# Design review: an antibody Fv against a VOC domain-containing protein

The binder covers a surface of this VOC domain-containing protein formed by two helices and their neighbouring loops, where charged side chains lie among nonpolar ones.

Target sequence: MEFASIRIVTDDVDRLARFYELVTGTVAARPAPVFAEIRTAGGGAALAIGSTATVAMLGDRAPRPGSNDSVIIELQVDDVDAEFARLRDALDDVVLEPSTMPWGNRSTLFRDPDGNLVNLFSRPAG

Starting antibody: VH: QVQLVQSGAEVKKPGSSVKVSCKASGGLENIVALHWVRQAPGQGLEWIGRIGAFTYKANYNQKFKGRATITADKSTSTAYMELSSLRSEDTAVYYCARRGFSPSHTIDYWGQGTLVTVSS VL: QIQLTQSPSSLSASVGDRVTITCSASSSVSYIYWYQQKPGKAPKAWIYYTSNLESGVPSRFSGSGSGTDYTLTISSLQPEDFATYYCQQHSSTPWTFGGGTKVEIK

This is the structural model for those sequences.
């Protein structure tokens, strides 16, 4: 078993993909207009972005854009303060400005254009 | 190559409004945000607000809240700044300025400026 | 709101001189950005993230600092460096600029 991806279901694939391209500094793979995915230089699982068409077969049980309340997308970075300074202009909803958490990590939290919570964090230098 | 071309100079009476336009020749999809900054004659730079290109939401300097309205039209690649209830102290050059996707991640290109003169 | 105080407000120096401009923030900021403005022209981005030169900026320019105290230095002043230099922060809203430092060649 391999952890392949987490998929965000959205009404606007291009907008969300462009946002995450800015956040990660990575070009999204876009094999179809209804689907994009981001893979960072570290490899591993993808952040996938799909339109509602990609879940249409599920009918009224399909996930709905903007309905995520309990998922946090976590991205580890080298310098949280630098990334926040780079990104602040694109962020309409900053939940937590760069702060040192009780467990020692530096973190900043913001919502993407669909309202999904993103945590950029770094561990303390050793 | 992206360029920001602003509307021409305007002369306004106190109490009126002005709407300055800023056309991005490379389109709005090539920017992250568009800022409005003004400079009164012989003075420094003052930030009015910005509009983000992902959601088209605007944020304002509190000093201008209630008087400034920043909008954008994706189909024409044009942003607008409207300032109402003009006073003589609003006489300034008004700049639009972009934050693009460049590695510097700062305001990297400025429009030519629009002189707004408010006189009775 | 974070105020940025630049010092000096103006200076005159000779070609070849080392020039230092300071920018002091009323509270801690993560980074300072510098802009150059020549008379009758729009500002140009000059230094980002405190110390990184924008493309095309001569290597005689440098930036440094942290917390509340930041500097822009010109190691060997040239005639084309005559301009006004502004510092700027966007660590907190509203974005604010320093009052500017006018550099004159004498």
């Amino acid at each position: 078993m391999e952890f392949a991806s987490i998929r965000i279901v959205t009404d606007d694939v291009d907008r969300l993909a462009r946002f995450y391209e800015l956040v990660t500094g990575t070009v999204a793979a876009r094999p179809a207009p209804v689907f994009a995915e981001i893979r960072t230089a570290g490899g591993g699982a993808a952040l996938a972005i799909g339109s509602t068409a990609t879940v249409a077969m599920l009918g009224d049980r399909a996930p709905r854009p903007g309905s995520n309340d309990s998922v946090i997308i976590e991205l580890q970075v080298d310098d949280v303060d630098a990334e926040f300074a780079r990104l602040r202009d694109a962020l309409d909803d900053v939940v937590l400005e760069p702060s040192t958490m009780p467990w020692g990590n530096r973190s900043t939290l913001f919502r993407d254009p669909d309202g999904n919570l993103v945590n950029l964090f770094s561990r303390p230098a050793g | 190559q992206v360029q920001l071309v602003q509307s021409g100079a305007e002369v306004k009476k106190p109490g009126s409004s002005v709407k300055v336009s800023c056309k991005a020749s490379g389109g709005l999809e090539n920017i992250v945000a568009l800022h409005w900054v003004r400079q009164a004659p012989g003075q420094g730079l003052e930030w009015i607000g910005r509009i983000g290109a992902f959601t088209y939401k605007a944020n304002y300097n509190q000093k201008f809240k209630g008087r400034a309205t920043i909008t954008a039209d994706k189909s024409t690649s044009t942003a607008y700044m409207e300032l109402s209830s003009l006073r003589s102290e609003d006489t300034a050059v008004y700049y639009c300025a972009r934050r693009g996707f460049s590695p510097s991640h700062t305001i990297d290109y400025w429009g030519q400026g629009t002189l707004v003169t408010v006189s009775s | 709101q974070i105020q940025l105080t630049q010092s000096p407000s103006s200076l005159s120096a000779s070609v070849g001189d080392r020039v230092t401009i300071t920018c002091s923030a009323s509270s801690s900021v993560s980074y300072i950005y510098w802009y150059q403005q020549k008379p009758g022209k729009a500002p140009k981005a000059w230094i980002y993230y405190t110390s990184n030169l924008e493309s095309g900026v001569p290597s005689r320019f440098s930036g440094s600092g942290s917390g509340t105290d930041y500097t822009l230095t010109i190691s060997s002043l040239q005639p084309e460096d005559f301009a006004t230099y502004y510092c700027q922060q966007h660590s907190s809203t509203p974005w604010t600029f320093g009052g500017g430092t006018k550099v004159e060649i004498k």

All structures and binding effects described here are computed predictions, not measurements. Numbering is sequential along each chain, and binder residues are marked heavy or light.

At the start, heavy Phe54 lies against target Arg18, Phe19 and Leu22 on the first helix and Pro113 in a loop. On the second helix, heavy Ala33, His35 and Arg99 and light Trp95 surround target Asp89, while other light-chain residues cover target Ala82, Ala85 and Arg86. This design is the first incumbent, the best so far, and each candidate is built from and compared with the incumbent of its time.

## The heavy chain across both helices

The first candidate has glutamate in place of heavy Phe54 in CDR-H2 and aspartate in place of light Thr93 in CDR-L3. The predicted loss is large. No reliable complex emerges, so only the old contacts can be read: the phenylalanine covers a largely nonpolar patch, and the threonine grazes target Arg88. A carboxylate probably suits that patch poorly, though the two effects cannot be separated.

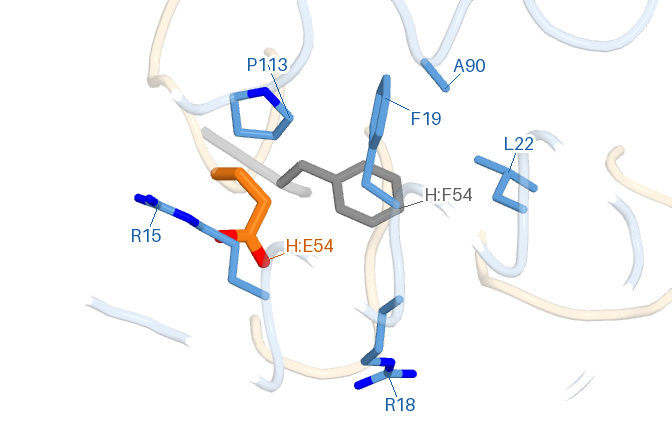
Glutamate (orange) in place of heavy Phe54 (gray), with target residues including Arg18, Phe19, Leu22 and Pro113 (blue). The close-ups each come from a single predicted structure, whose polar contacts are dashed; the text follows the consensus of the predictions, so the two can differ.

With lysine in place of heavy Ala33 in CDR-H1, predicted binding is greatly reduced. Alanine rests its methyl group on target Asp89, whereas the lysine variant cannot be placed with confidence. Although its charge complements aspartate, lysine may be too long for the space. The starting design remains the incumbent.

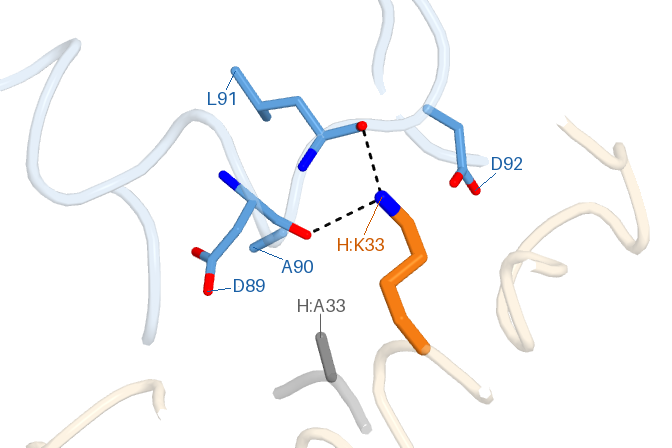
Lysine in place of heavy Ala33, with target Asp89, Ala90, Leu91 and Asp92.

## CDR-L1 and CDR-H1 along the second helix

The next candidate puts isoleucine in place of light Tyr33 in CDR-L1, for a predicted gain. Tyrosine only brushes target Ala85, isoleucine makes no lasting target contact, and light Tyr31 loses its packing against target Ala82. These contacts do not explain the gain. Light Ile33 is carried forward in the new incumbent.

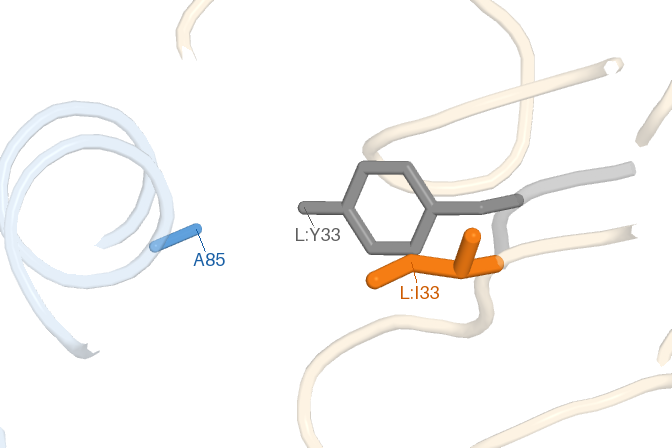
Isoleucine in place of light Tyr33, with target Ala85.

Glycine in place of heavy Ala33 gives a predicted loss and is not kept. Without the methyl group, the position hardly reaches target Asp89, and the backbone may be more flexible. Taken with the lysine result, this suggests a space suited to a small side chain.

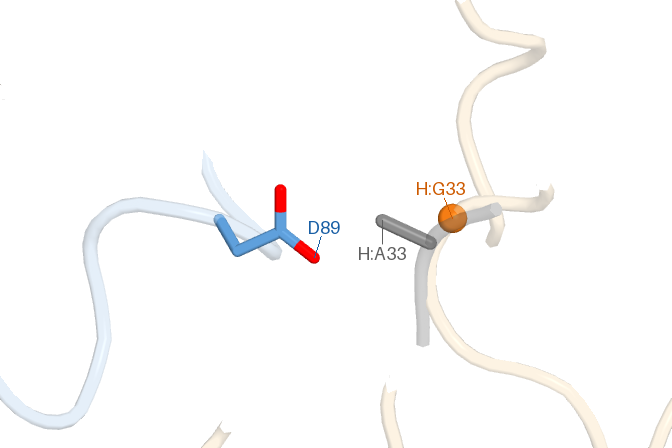
Glycine in place of heavy Ala33, with target Asp89.

## The patch around target Phe19

Valine in place of heavy Phe54 sharply reduces predicted binding. In the incumbent, the phenylalanine lies against target Arg18, Phe19, Leu22 and Pro113 and makes a backbone hydrogen bond to target Arg15. With valine there is no dependable pose. Nonpolar character alone seems insufficient, perhaps because a short, branched side chain cannot span the patch. The phenylalanine stays.

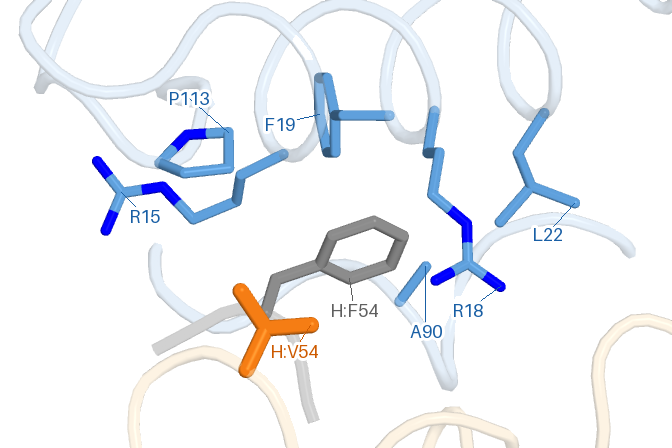
Valine in place of heavy Phe54, with target Arg15, Arg18, Phe19, Leu22 and Pro113.

## Around target Ala85 and Arg88

Valine in place of heavy Ile107 in CDR-H3 comes with histidine in place of light Tyr31 in CDR-L1. Predicted binding is essentially unchanged. Neither side chain at heavy 107 steadily touches the target, and either ring at light 31 rests on target Ala85. Heavy Phe54 adds contact with target Ala90, and heavy His105 with target Ala85, without evident benefit. The incumbent stands.

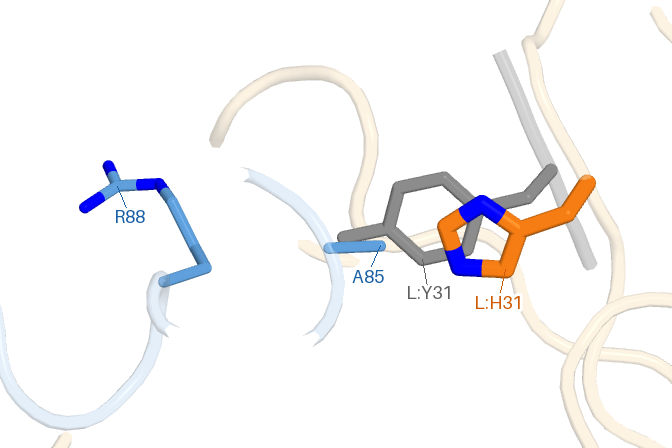
Histidine in place of light Tyr31, with target Ala85 and Arg88.

In CDR-L3, a candidate combines arginine in place of light Ser91 with tryptophan in place of light Thr93. The result is a large predicted gain. The serine only skims target Arg88 and Glu97, while arginine lies along target Phe84, Ala85 and Pro98 and forms a salt bridge with Glu97. Tryptophan turns the threonine's marginal contact into packing against target Arg88 and Asp89.

Elsewhere, light Tyr31 shifts from target Ala85 to Ala82, and heavy Ala33 and His105 lose their packing on target Asp89 and Arg86, respectively. Both larger side chains plausibly help by reaching surface that the small ones leave uncovered. The gain belongs to the pair, and both enter the incumbent.

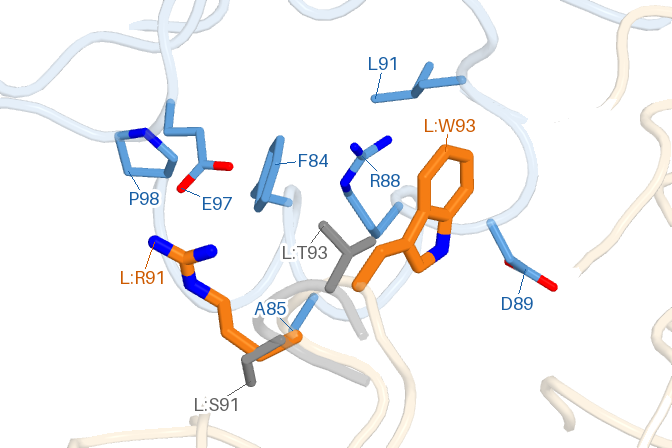
Arginine in place of light Ser91 and tryptophan in place of light Thr93, with the old binder laid onto the new pose beside target Phe84, Ala85, Arg88, Asp89, Glu97 and Pro98.

## Target Asp89 and the second helix's backbone

Phenylalanine in place of heavy His35 in CDR-H1 reduces predicted binding. Both rings sit against target Asp89, but only histidine can hydrogen-bond to it, which is the likely reason. The light chain also adjusts, gaining contacts with target Asp81 and Ala85 while losing packing on Phe84 and a hydrogen bond to the Ala85 backbone. Histidine is retained.

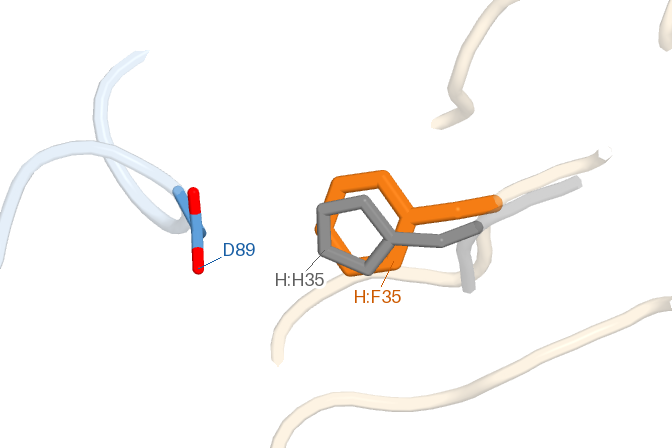
Phenylalanine in place of heavy His35, with target Asp89.

Asparagine in place of light Trp93 brings a predicted loss. The small amide scarcely reaches target Arg88, where the broad indole covers both Arg88 and Asp89. Among other shifts, the salt bridge to target Asp89 passes from heavy Arg99 to heavy Arg50. This single replacement suggests that tryptophan contributes in its own right, and it remains in the incumbent.

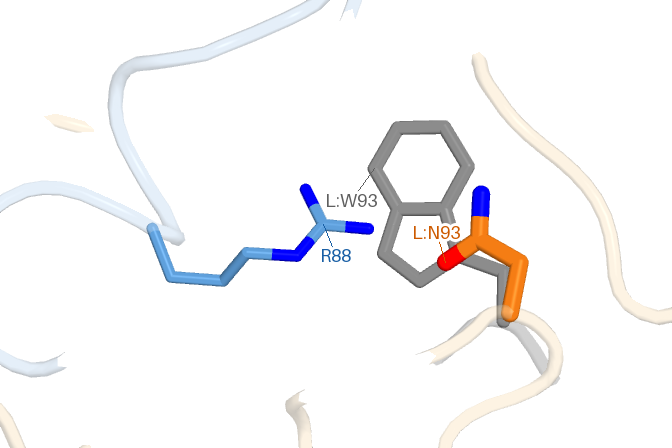
Asparagine in place of light Trp93, with the old binder laid onto the new pose beside target Arg88.

With aspartate in place of light His90 in CDR-L3, predicted binding is reduced. Histidine hydrogen-bonds to the backbone of target Ala85, whereas aspartate finds no steady partner. Heavy Arg99 also loses its bond to the target Arg86 backbone, although heavy Arg50 gains a salt bridge with target Asp89. A carboxylate cannot donate a hydrogen bond to a backbone carbonyl, which may explain the loss. The candidate is set aside.

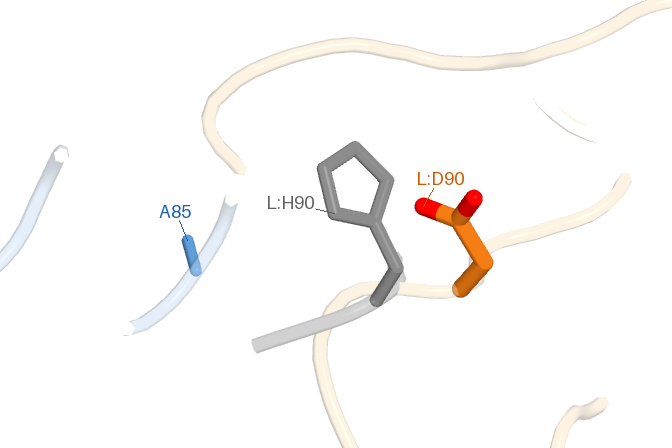
Aspartate in place of light His90, with target Ala85.

## The first helix and its rim

Methionine in place of heavy Phe54 produces a large predicted loss. It touches target Arg15 and Phe19 but gives up the ring's contacts with target Arg18, Leu22 and Pro113, along with the backbone hydrogen bond. A flexible chain apparently cannot stand in for a broad, flat ring, a reading that also fits the valine and glutamate candidates. The incumbent holds.

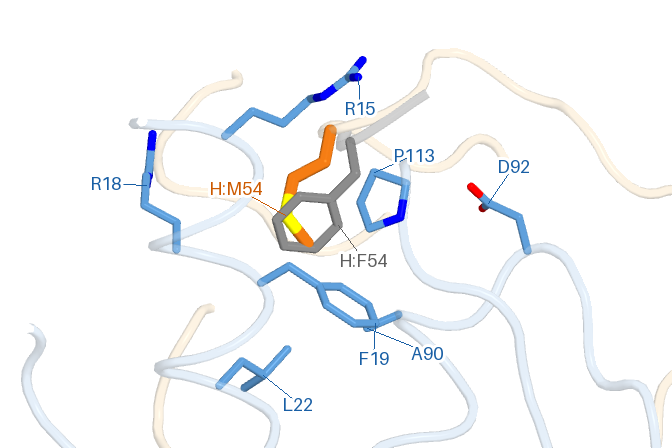
Methionine in place of heavy Phe54, with target Arg15, Arg18, Phe19, Leu22 and Pro113.

Another candidate has glutamine in place of heavy Glu29 in CDR-H1 and phenylalanine in place of heavy Tyr56 in CDR-H2. Predicted binding is improved. Heavy 29 keeps its backbone hydrogen bond to target Arg18, and neither ring at heavy 56 has a lasting target contact. The pair removes a charge and a hydroxyl, but the contacts do not show why that helps or which matters. Both replacements are carried forward.

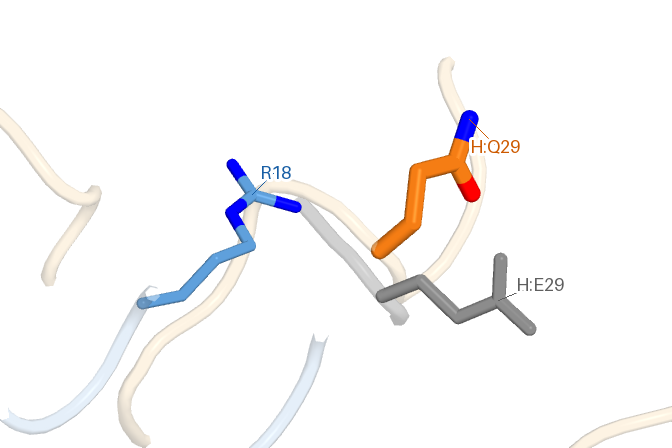
Glutamine in place of heavy Glu29, with target Arg18.

## The target's Glu97 loop and the heavy-chain footprint

Leucine in place of heavy Phe101 in CDR-H3, together with serine in place of light Arg91, greatly reduces predicted binding. The phenylalanine rests on target Arg18, while leucine merely brushes target Leu22. Serine gives up the salt bridge to target Glu97 and the packing around it, and heavy Asn30 loses a hydrogen bond to target Arg18. Either smaller side chain could account for the loss, and neither is kept.

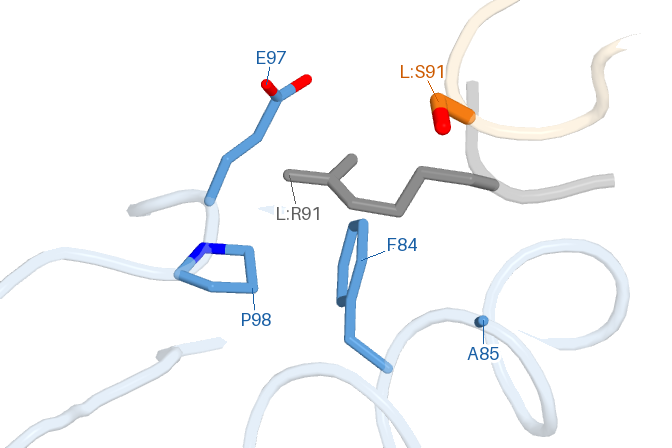
Serine in place of light Arg91, with target Phe84, Ala85, Glu97 and Pro98.

Histidine in place of heavy Gly52 in CDR-H2 is paired with phenylalanine in place of light Arg91. A large predicted loss follows. Where glycine hardly meets target Asp92, histidine presses against target Ala90 and Asp92 and hydrogen-bonds to the Ala90 backbone, but heavy Phe54 loses its contacts with target Arg15 and Pro113. Light Phe91 lies against target Phe84, Glu97 and Pro98 and makes a backbone hydrogen bond to Arg88, yet cannot form a salt bridge. The missing charge, crowding in CDR-H2, or both may be responsible, and the incumbent stays.

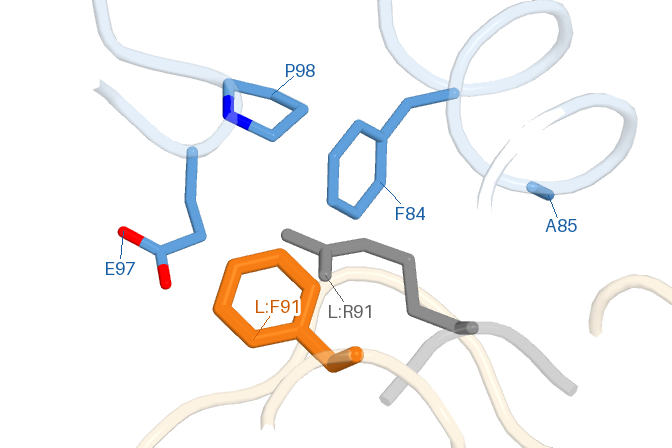
Phenylalanine in place of light Arg91, with target Phe84, Ala85, Glu97 and Pro98.

## The whole interface

The best design carries heavy Gln29 and Phe56 with light Ile33, Arg91 and Trp93. Its interface is confidently modelled, and its predicted binding is greatly improved over the start.

Final antibody: VH: QVQLVQSGAEVKKPGSSVKVSCKASGGLQNIVALHWVRQAPGQGLEWIGRIGAFTFKANYNQKFKGRATITADKSTSTAYMELSSLRSEDTAVYYCARRGFSPSHTIDYWGQGTLVTVSS VL: QIQLTQSPSSLSASVGDRVTITCSASSSVSYIIWYQQKPGKAPKAWIYYTSNLESGVPSRFSGSGSGTDYTLTISSLQPEDFATYYCQQHRSWPWTFGGGTKVEIK

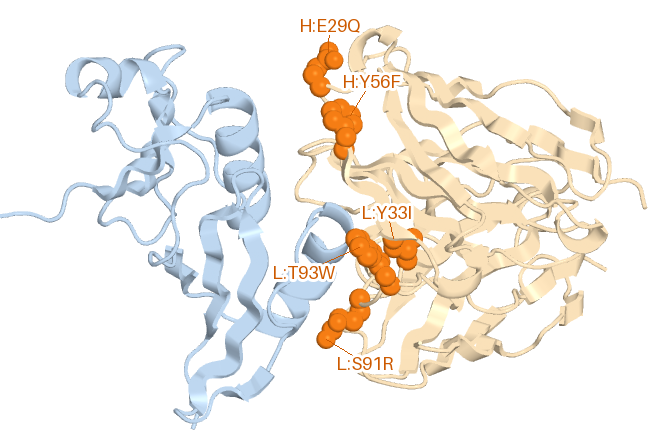
The final complex, with the target pale blue, the binder pale orange and the side chains that differ from the start as orange spheres.

On the first helix, the predictions favor an aromatic ring at heavy 54, reaching from target Arg18 and Phe19 across to Pro113. On the second, they favor hydrogen-bonding histidines at heavy 35 and light 90, facing target Asp89 and the Ala85 backbone, and a broad tryptophan at light 93 over target Arg88 and Asp89. Heavy Arg50 and Arg99 supply salt bridges to target Asp92 and Asp89, though no candidate varies them. At light 91, a long, positive side chain reaching target Glu97 appears preferred, but every change there comes with a second replacement.

The predictions weigh against short or flexible substitutes at heavy 54, and probably acidic ones. They also disfavor lysine or glycine in place of the compact heavy Ala33, a small amide at light 93, and side chains at heavy 35 or light 90 that cannot donate a hydrogen bond.